# Editing a nanobody against a carboxymuconolactone decarboxylase family protein

The target, a carboxymuconolactone decarboxylase family protein from Bacilli: MSKRILETEGDNLKIILGEQGFKDMLSIDGIYEDIKEYLLAIPGSIYDRPGLGLKYKEMVAITSLLTQGASEKLLKSHIQGGVNAGLTREEIVECLIQCIPYVGFPRVITAMRASFDVLYE

The starting nanobody, numbered sequentially along its chain: QVQLQESGGGLVQPGGSLRLSCAASGSTSNILFMGWYRQVPGKERELVATIMILGVTKFADSARGRFTISRGNAKNTVYLQMNNLKPEDTAVYYCWSRSASSDRDDTWGQGTQVTVSS

This is the structural model for those sequences.
């Protein structure tokens, strides 16, 4: 096997984060260079795995971040990532609604508020 | 497929209040946003206020603090309460809805005139 497990160009991660978000991730001031490499290699290689389409991967990412109480900025970023990956706004809304029985109304309302502009536009 | 019916416009003096109503009927199952735009002659329509499913609201800067938006007991009715009205609030007010569908279908009411005379 010639391909290293963490080797990635980050093509799918760039789709998720968008061009500017991807550049911002790689240009974080004051971060050690090896940590910056992990920020590309780990999520980049996982997003590249076959067997689950990119939009379904992002549905998992959105719901996982929602469940742990991720910041509104991070939730908005990944909800935009869902659109970038091919989720419709209806699919995103239904994904968030589906979480209500498991995470409660407040977290879902927070996610909808944080992503208002993404869902509006 | 969606029909919107506004009511409640009229003439009011500066500092007064009006309450606009909008009822949606027809194929309303995919409505994500309901709300209000307004239009001054010669200008484009601008957002005034909107309410999303689960009650999330947003207001234009000019409306924040003076206007509130709410849902009625009927599932597809929204109200715009406009307080402390100013002459610059004079416009035709349109009820508006946007679906969650991939087509992003917008529906507009026929509009109701709000006039704030000085």
């Amino acid at each position: 096997m010639s391909k290293r497990i963490l080797e990635t160009e980050g093509d799918n991660l760039k789709i998720i984060l968008g061009e500017q978000g991807f550049k911002d991730m790689l240009s974080i001031d004051g971060i050690y260079e090896d940590i910056k490499e992990y920020l590309l290699a780990i999520p980049g290689s996982i997003y590249d795995r076959p067997g689950l389409g990119l939009k379904y991967k992002e549905m998992v990412a959105i719901t996982s971040l929602l469940t742990q109480g991720a910041s509104e900025k991070l939730l908005k970023s990944h909800i935009q990532g869902g659109v970038n990956a091919g989720l419709t706004r209806e699919e995103i809304v239904e994904c968030l609604i589906q979480c209500i029985p498991y995470v409660g109304f407040p977290r879902v309302i927070t996610a909808m508020r944080a992503s208002f502009d993404v869902l509006y536009e | 497929q969606v029909q919107l019916q506004e009511s409640g416009g009229g003439l009011v003096q500066p500092g007064g209040s009006l309450r606009l109503s909008c009822a949606a009927s027809g194929s309303t199952s995919n409505i994500l946003f309901m709300g209000w735009y307004r239009q001054v002659p010669g200008k484009e329509r601008e957002l005034v206020a909107t309410i999303m499913i689960l009650g999330v609201t947003k207001f234009a800067d000019s409306a924040r603090g003076r206007f509130t938006i709410s849902r009625g007991n009927a599932k597809n009715t929204v109200y715009l309460q406009m307080n402390n009205l100013k002459p610059e609030d004079t416009a035709v007010y349109y009820c508006w809805s946007r679906s969650a569908s991939s087509d992003r279908d917008d529906t507009w009411g026929q509009g109701t005139q709000v006039t704030v005379s000085s």

All structures and outcomes here are computed by a structural model, so they are plausible predictions that no measurement has checked.

## The CDR2 and CDR3 loops

Let's talk about Gly55→Asp + Ala100→Gly in the nanobody. Gly55, in CDR2, has no stable target contact, while Ala100, in CDR3, rests against the target's Glu90 and forms a backbone-to-backbone hydrogen bond with it. The pair is predicted to help binding greatly, and becomes the current lead.

Asp55 finds no stable partner either, but Gly100 bonds to the backbones of both Arg89 and Glu90 on the target. The nanobody's Leu32, Ile53 and Val56 gain contact with the target's Arg89, Ile97 and Phe116 respectively, while its Met52 leaves the target's Met112. Losing a methyl group may let the backbones approach more closely, though neither edit is tested alone.

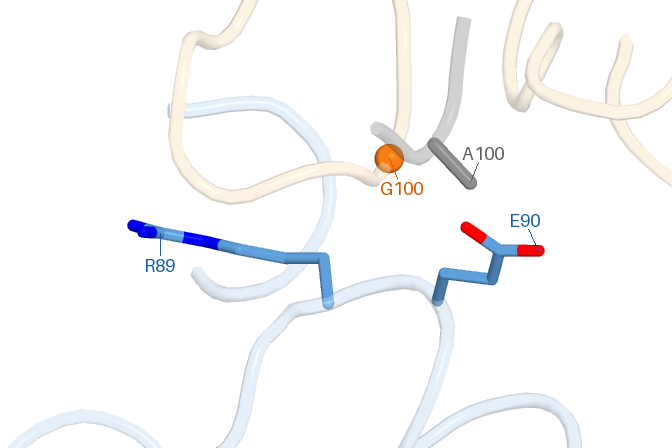
Ala100→Gly beside the target's Arg89 and Glu90, with the old side chain gray, the new one orange and target residues blue. Dashes in these pictures mark polar contacts in a single prediction; the text goes by what most predictions agree on, which may be fewer bonds.

Val56→Met + Gly100→Arg replaces that glycine and a CDR2 valine lying against the target's Met112, Arg113 and Phe116. The combination is predicted to be very unfavorable for binding, and the model cannot place the nanobody reliably. Arginine could crowd the backbone pairing or repel the target's Arg89, but methionine may also contribute.

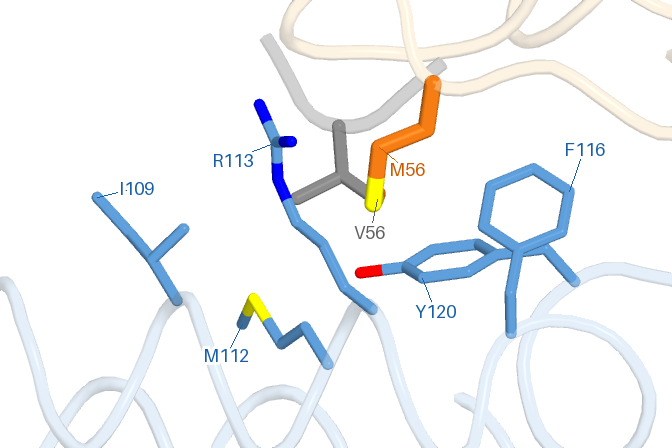
Val56→Met near the target's Met112, Arg113 and Phe116.

In Leu54→Val + Lys58→Leu, the original leucine touches the target's Phe105, Ile109 and Met112, while the lysine lies on its Phe116 and forms a salt bridge with its Asp117. This variant is expected to bind far less strongly than the current lead, and its position on the target is uncertain. Valine has less reach and leucine cannot form a salt bridge, so either loss could matter.

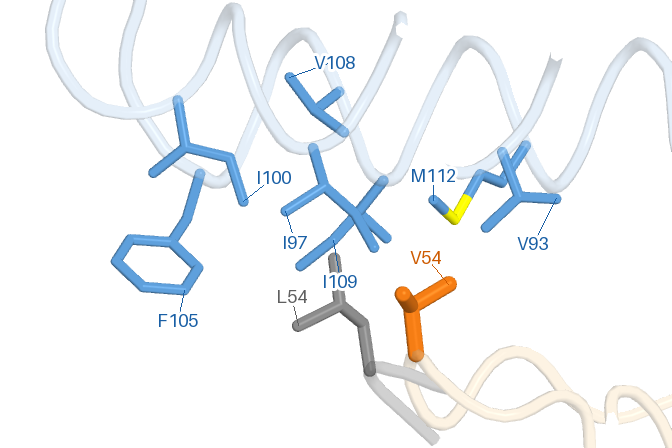
Leu54→Val overlaid on the earlier design's pose, near the target's Phe105, Ile109 and Met112.

Consider Leu54→Arg + Val56→Thr, two CDR2 positions that both touch the target's Met112. These edits are predicted to hurt binding severely, and no dependable arrangement emerges. Both put polar groups against a largely hydrophobic surface, where shedding water is probably costly.

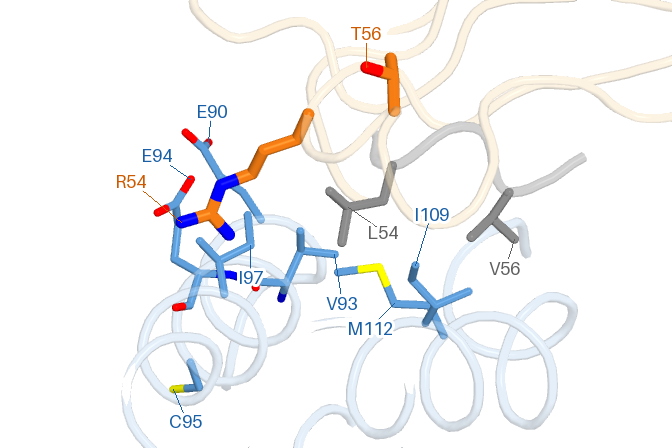
Leu54→Arg + Val56→Thr overlaid on the earlier design's pose, near the target's Val93, Ile97, Ile109 and Met112.

## The hydrophobic patch around the target's Phe105

Ser29→Arg + Leu54→Phe changes a CDR1 serine that grazes the target's Glu90, along with the leucine on its Phe105, Ile109 and Met112. The pair is predicted to be favorable for binding and becomes the current lead.

Arg29 makes no lasting contact. Phe54 keeps leucine's partners and also reaches the target's Ile100, although the nanobody's Val56 loses the target's Met112. A broader nonpolar side chain plausibly fills the patch better, but its effect is not isolated.

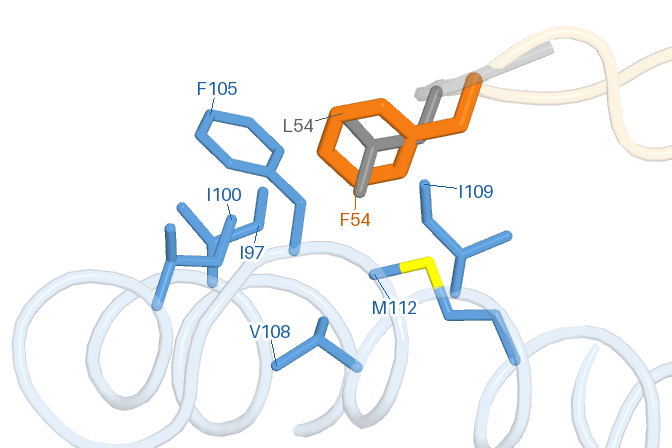
Leu54→Phe among the target's Ile100, Phe105, Ile109 and Met112.

Phe54→Leu + Ser102→Thr replaces that ring and a CDR3 serine that skims the target's Thr88. The variant is expected to bind less strongly than the current lead. Thr102 remains marginal, Leu54 holds only the target's Ile109 and Met112, and the nanobody's Thr50 loses the target's Tyr120. This supports a preference for phenylalanine at position 54, though again a second edit is present.

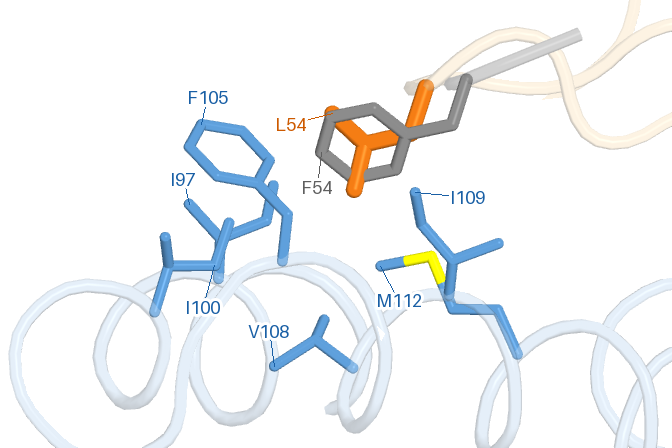
Phe54→Leu near the target's Ile100, Phe105, Ile109 and Met112.

## Around the target's Tyr120 and Glu90

Now take Trp96→Phe + Ser102→Tyr, both in CDR3. Trp96 leans on the target's Tyr120, and Ser102 only brushes its Thr88. Predicted binding is essentially unchanged, so the current lead stays. Phe96 keeps tryptophan's partner, which the nanobody's Arg98 now also packs against, while Tyr102 remains peripheral. A smaller aromatic ring seems sufficient at position 96.

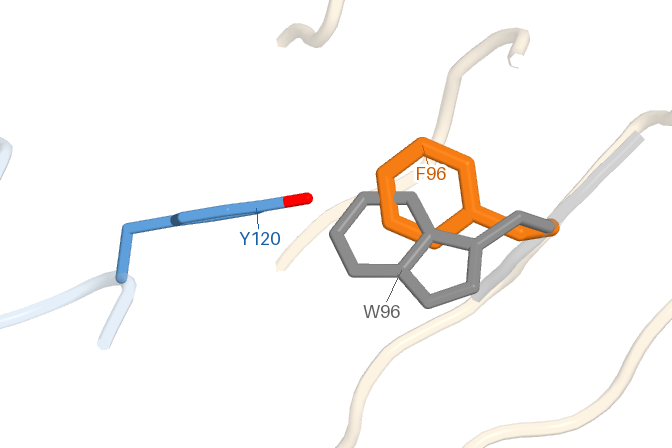
Trp96→Phe beside the target's Tyr120.

Asn30→Arg alters a CDR1 residue in faint contact with the target's Glu90. The edit is predicted to be neutral for binding and is not kept. Arg30 does lie against that glutamate and form a salt bridge. The attraction may only repay the cost of displacing water and immobilizing a long side chain.

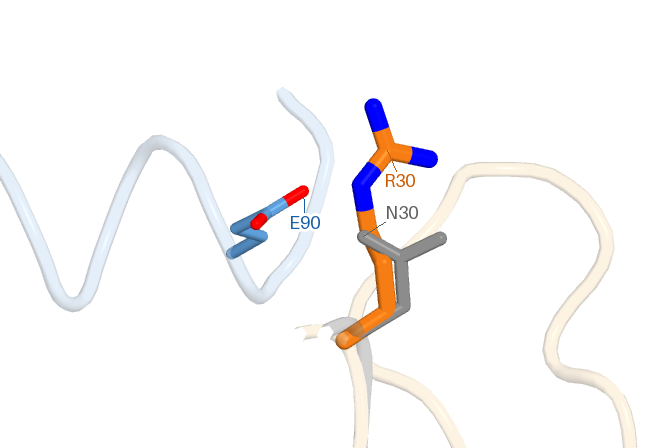
Asn30→Arg beside the target's Glu90.

## The face around the target's Phe116

Phe33→Tyr + Phe54→Tyr adds a hydroxyl to each of two rings. Phe33, in CDR1, touches the target's Phe116, Leu119 and Tyr120, while Phe54 covers its Ile100, Phe105, Ile109 and Met112. The variant is expected to bind far less strongly than the current lead, and cannot be positioned with confidence. Either hydroxyl might lack room or a hydrogen-bond partner.

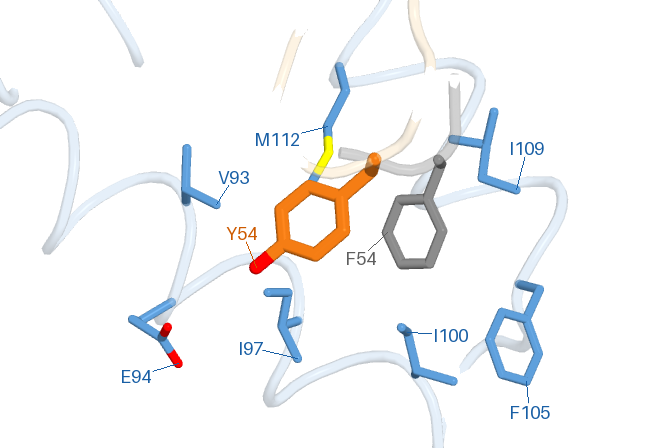
Phe54→Tyr overlaid on the earlier design's pose, near the target's Ile100, Phe105, Ile109 and Met112.

Let's talk about Lys58→Arg + Arg98→Lys. Lys58 contacts the target's Phe116 and Asp117, while Arg98, in CDR3, hydrogen-bonds to the backbone of its Tyr120. The exchange is predicted to hurt binding.

Arg58 preserves both packing and salt bridge, but Lys98 merely grazes the target's Tyr120, and the nanobody's Thr50 loses contact with that tyrosine. The missing hydrogen bond is the likelier cause, suggesting that charge alone is insufficient at position 98.

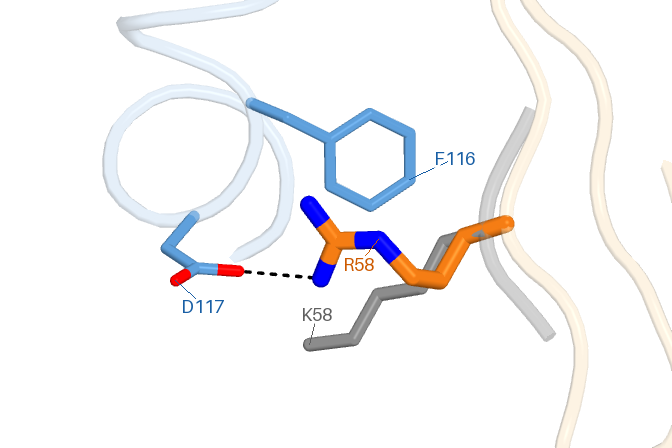
Lys58→Arg beside the target's Phe116 and Asp117.

Phe33→Val + Thr57→Gly replaces the ring on the target's Phe116, Leu119 and Tyr120, plus a CDR2 threonine that just reaches that same Phe116. The pair is predicted to be strongly unfavorable for binding, with no trustworthy placement. Valine could leave a cavity, and glycine could loosen the loop.

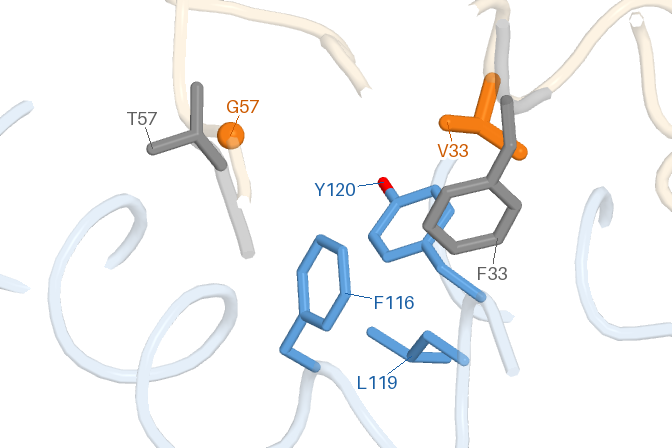
Phe33→Val + Thr57→Gly with the target's Phe116, Leu119 and Tyr120.

## The ends of CDR3's contact with the target

Arg98→Gln changes only the residue bonded to the backbone of the target's Tyr120. The variant is expected to bind far less strongly than the current lead.

Gln98 scarcely reaches that tyrosine, although the nanobody's Leu47 now packs against it. The nanobody's Arg104 also loses its hydrogen bond to the backbone of the target's Leu119. Since neither glutamine nor lysine keeps the bond from position 98, arginine's length and guanidinium group probably both matter.

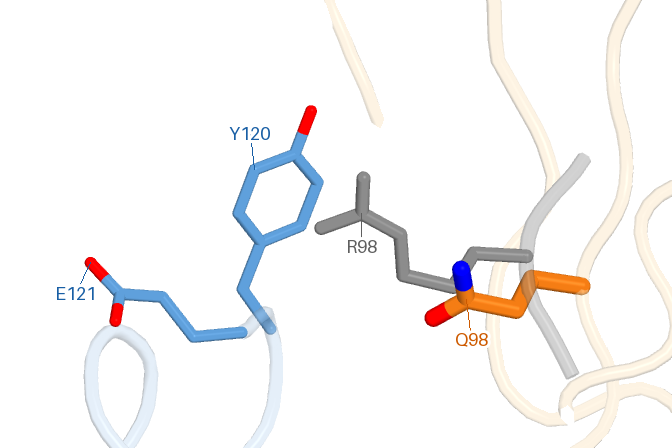
Arg98→Gln near the target's Tyr120 and Glu121.

Consider Ser102→Arg, at the serine lightly touching the target's Thr88. It is predicted to leave binding about the same and is not adopted. Arg102 packs against that threonine and hydrogen-bonds to the backbone of the target's Gly86. However, it approaches the target's positively charged Lys55, and the nanobody's Leu32 loses the target's Arg89. Gains and losses may cancel.

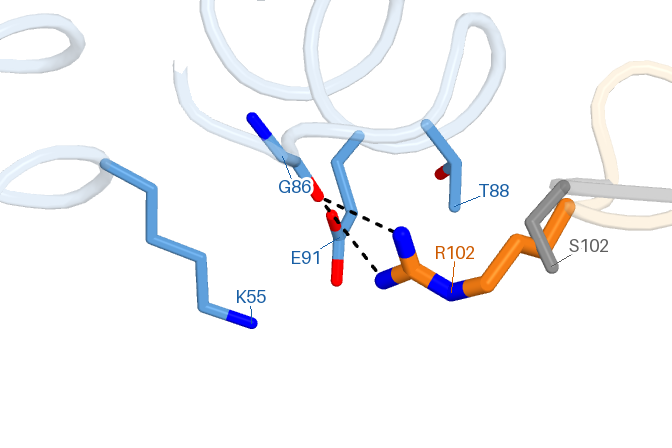
Ser102→Arg among the target's Lys55, Gly86 and Thr88.

## CDR2 along the target's Met112 to Tyr120

Thr50→Tyr enlarges a CDR2 residue tucked against the target's Phe116 and Tyr120. The edit is predicted to be highly unfavorable for binding, and the model settles on no convincing complex. There is probably too little space for another ring.

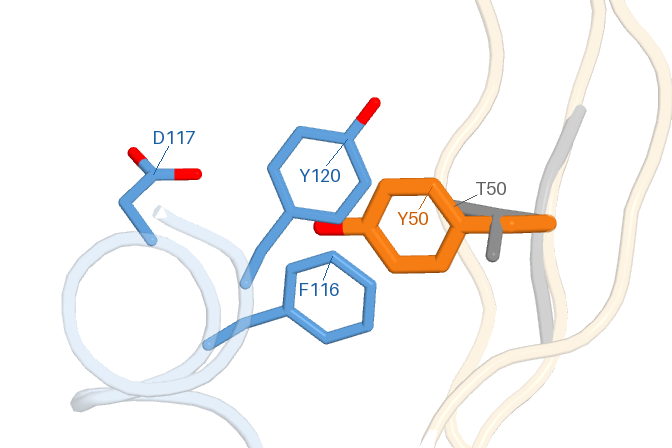
Thr50→Tyr overlaid on the earlier design's pose, near the target's Phe116, Asp117 and Tyr120.

Val56→Leu lengthens a residue that currently touches the target's Arg113 and Phe116. The variant is expected to bind more strongly than the current lead and takes its place.

Leu56 keeps those partners and reaches the target's Met112, though the nanobody's Phe54 loses the target's Ile100. Length alone may not explain the gain, since methionine here was part of a poorly performing pair. Leucine's branched shape may suit the surface.

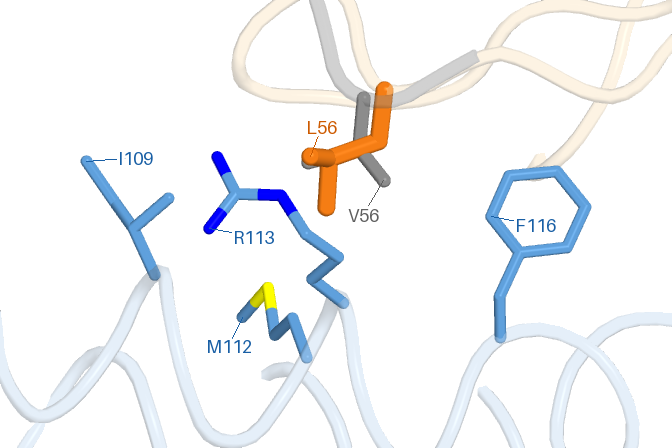
Val56→Leu against the target's Met112, Arg113 and Phe116.

Now take Thr50→Leu + Leu56→Met. Thr50 sits against the target's Phe116 and Tyr120, and Leu56 against its Met112, Arg113 and Phe116. The pair is predicted to hurt binding substantially.

Both replacements keep those partners, and Met56 adds the target's Ile109. The nanobody's Met52 gains the target's Leu119, while its Ile53 loses the target's Met112. These contacts do not explain so large a drop. Crowding at position 50 or methionine's flexibility could contribute.

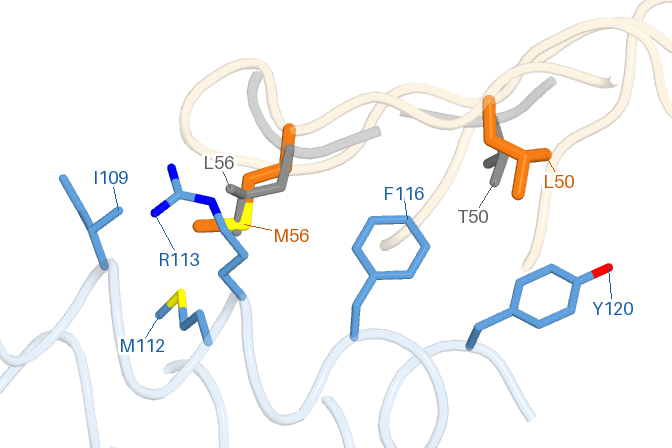
Thr50→Leu + Leu56→Met near the target's Ile109, Met112, Arg113, Phe116 and Tyr120.

## What this target wants from a binder

The best design carries Ser29→Arg + Leu54→Phe + Gly55→Asp + Val56→Leu + Ala100→Gly. It has a confidently modelled interface and is predicted to bind far better than the starting nanobody.

Its sequence: QVQLQESGGGLVQPGGSLRLSCAASGSTRNILFMGWYRQVPGKERELVATIMIFDLTKFADSARGRFTISRGNAKNTVYLQMNNLKPEDTAVYYCWSRSGSSDRDDTWGQGTQVTVSS

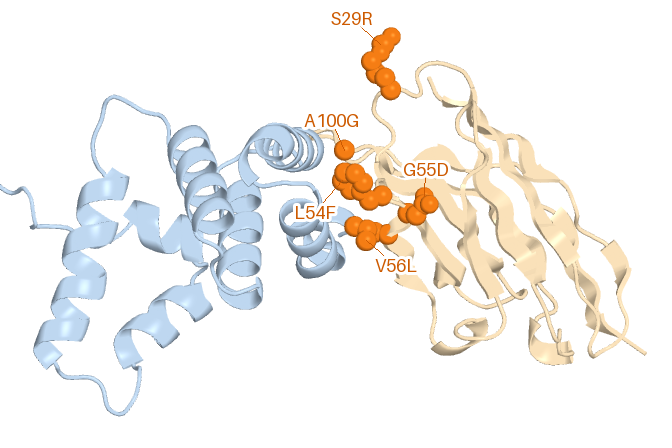
The final complex, with the target pale blue, the nanobody pale orange and side chains that differ from the start as orange spheres.

The predictions favor well-fitted nonpolar side chains along the target's helical face. The nanobody's Phe54 covers the target's Phe105, Ile109 and Met112, its Leu56 spans Met112, Arg113 and Phe116, and its Phe33 meets Phe116, Leu119 and Tyr120. Nanobody position 50 appears to need a small residue such as threonine, while position 96 accepts tryptophan or phenylalanine.

Among polar contacts, the predictions favor the nanobody's Arg98 for bonding to the backbone of the target's Tyr120, a positive residue at 58 facing the target's Asp117, and Gly100 against the backbone of the target's Arg89 and Glu90. Extra contacts from nanobody positions 30 and 102 bring no predicted benefit.

The clearest things to avoid are replacing Arg98 and putting a large ring at position 50. Paired edits also argue, less conclusively, against smaller or more polar residues at 33 and 54, threonine or methionine at 56, and arginine at 100.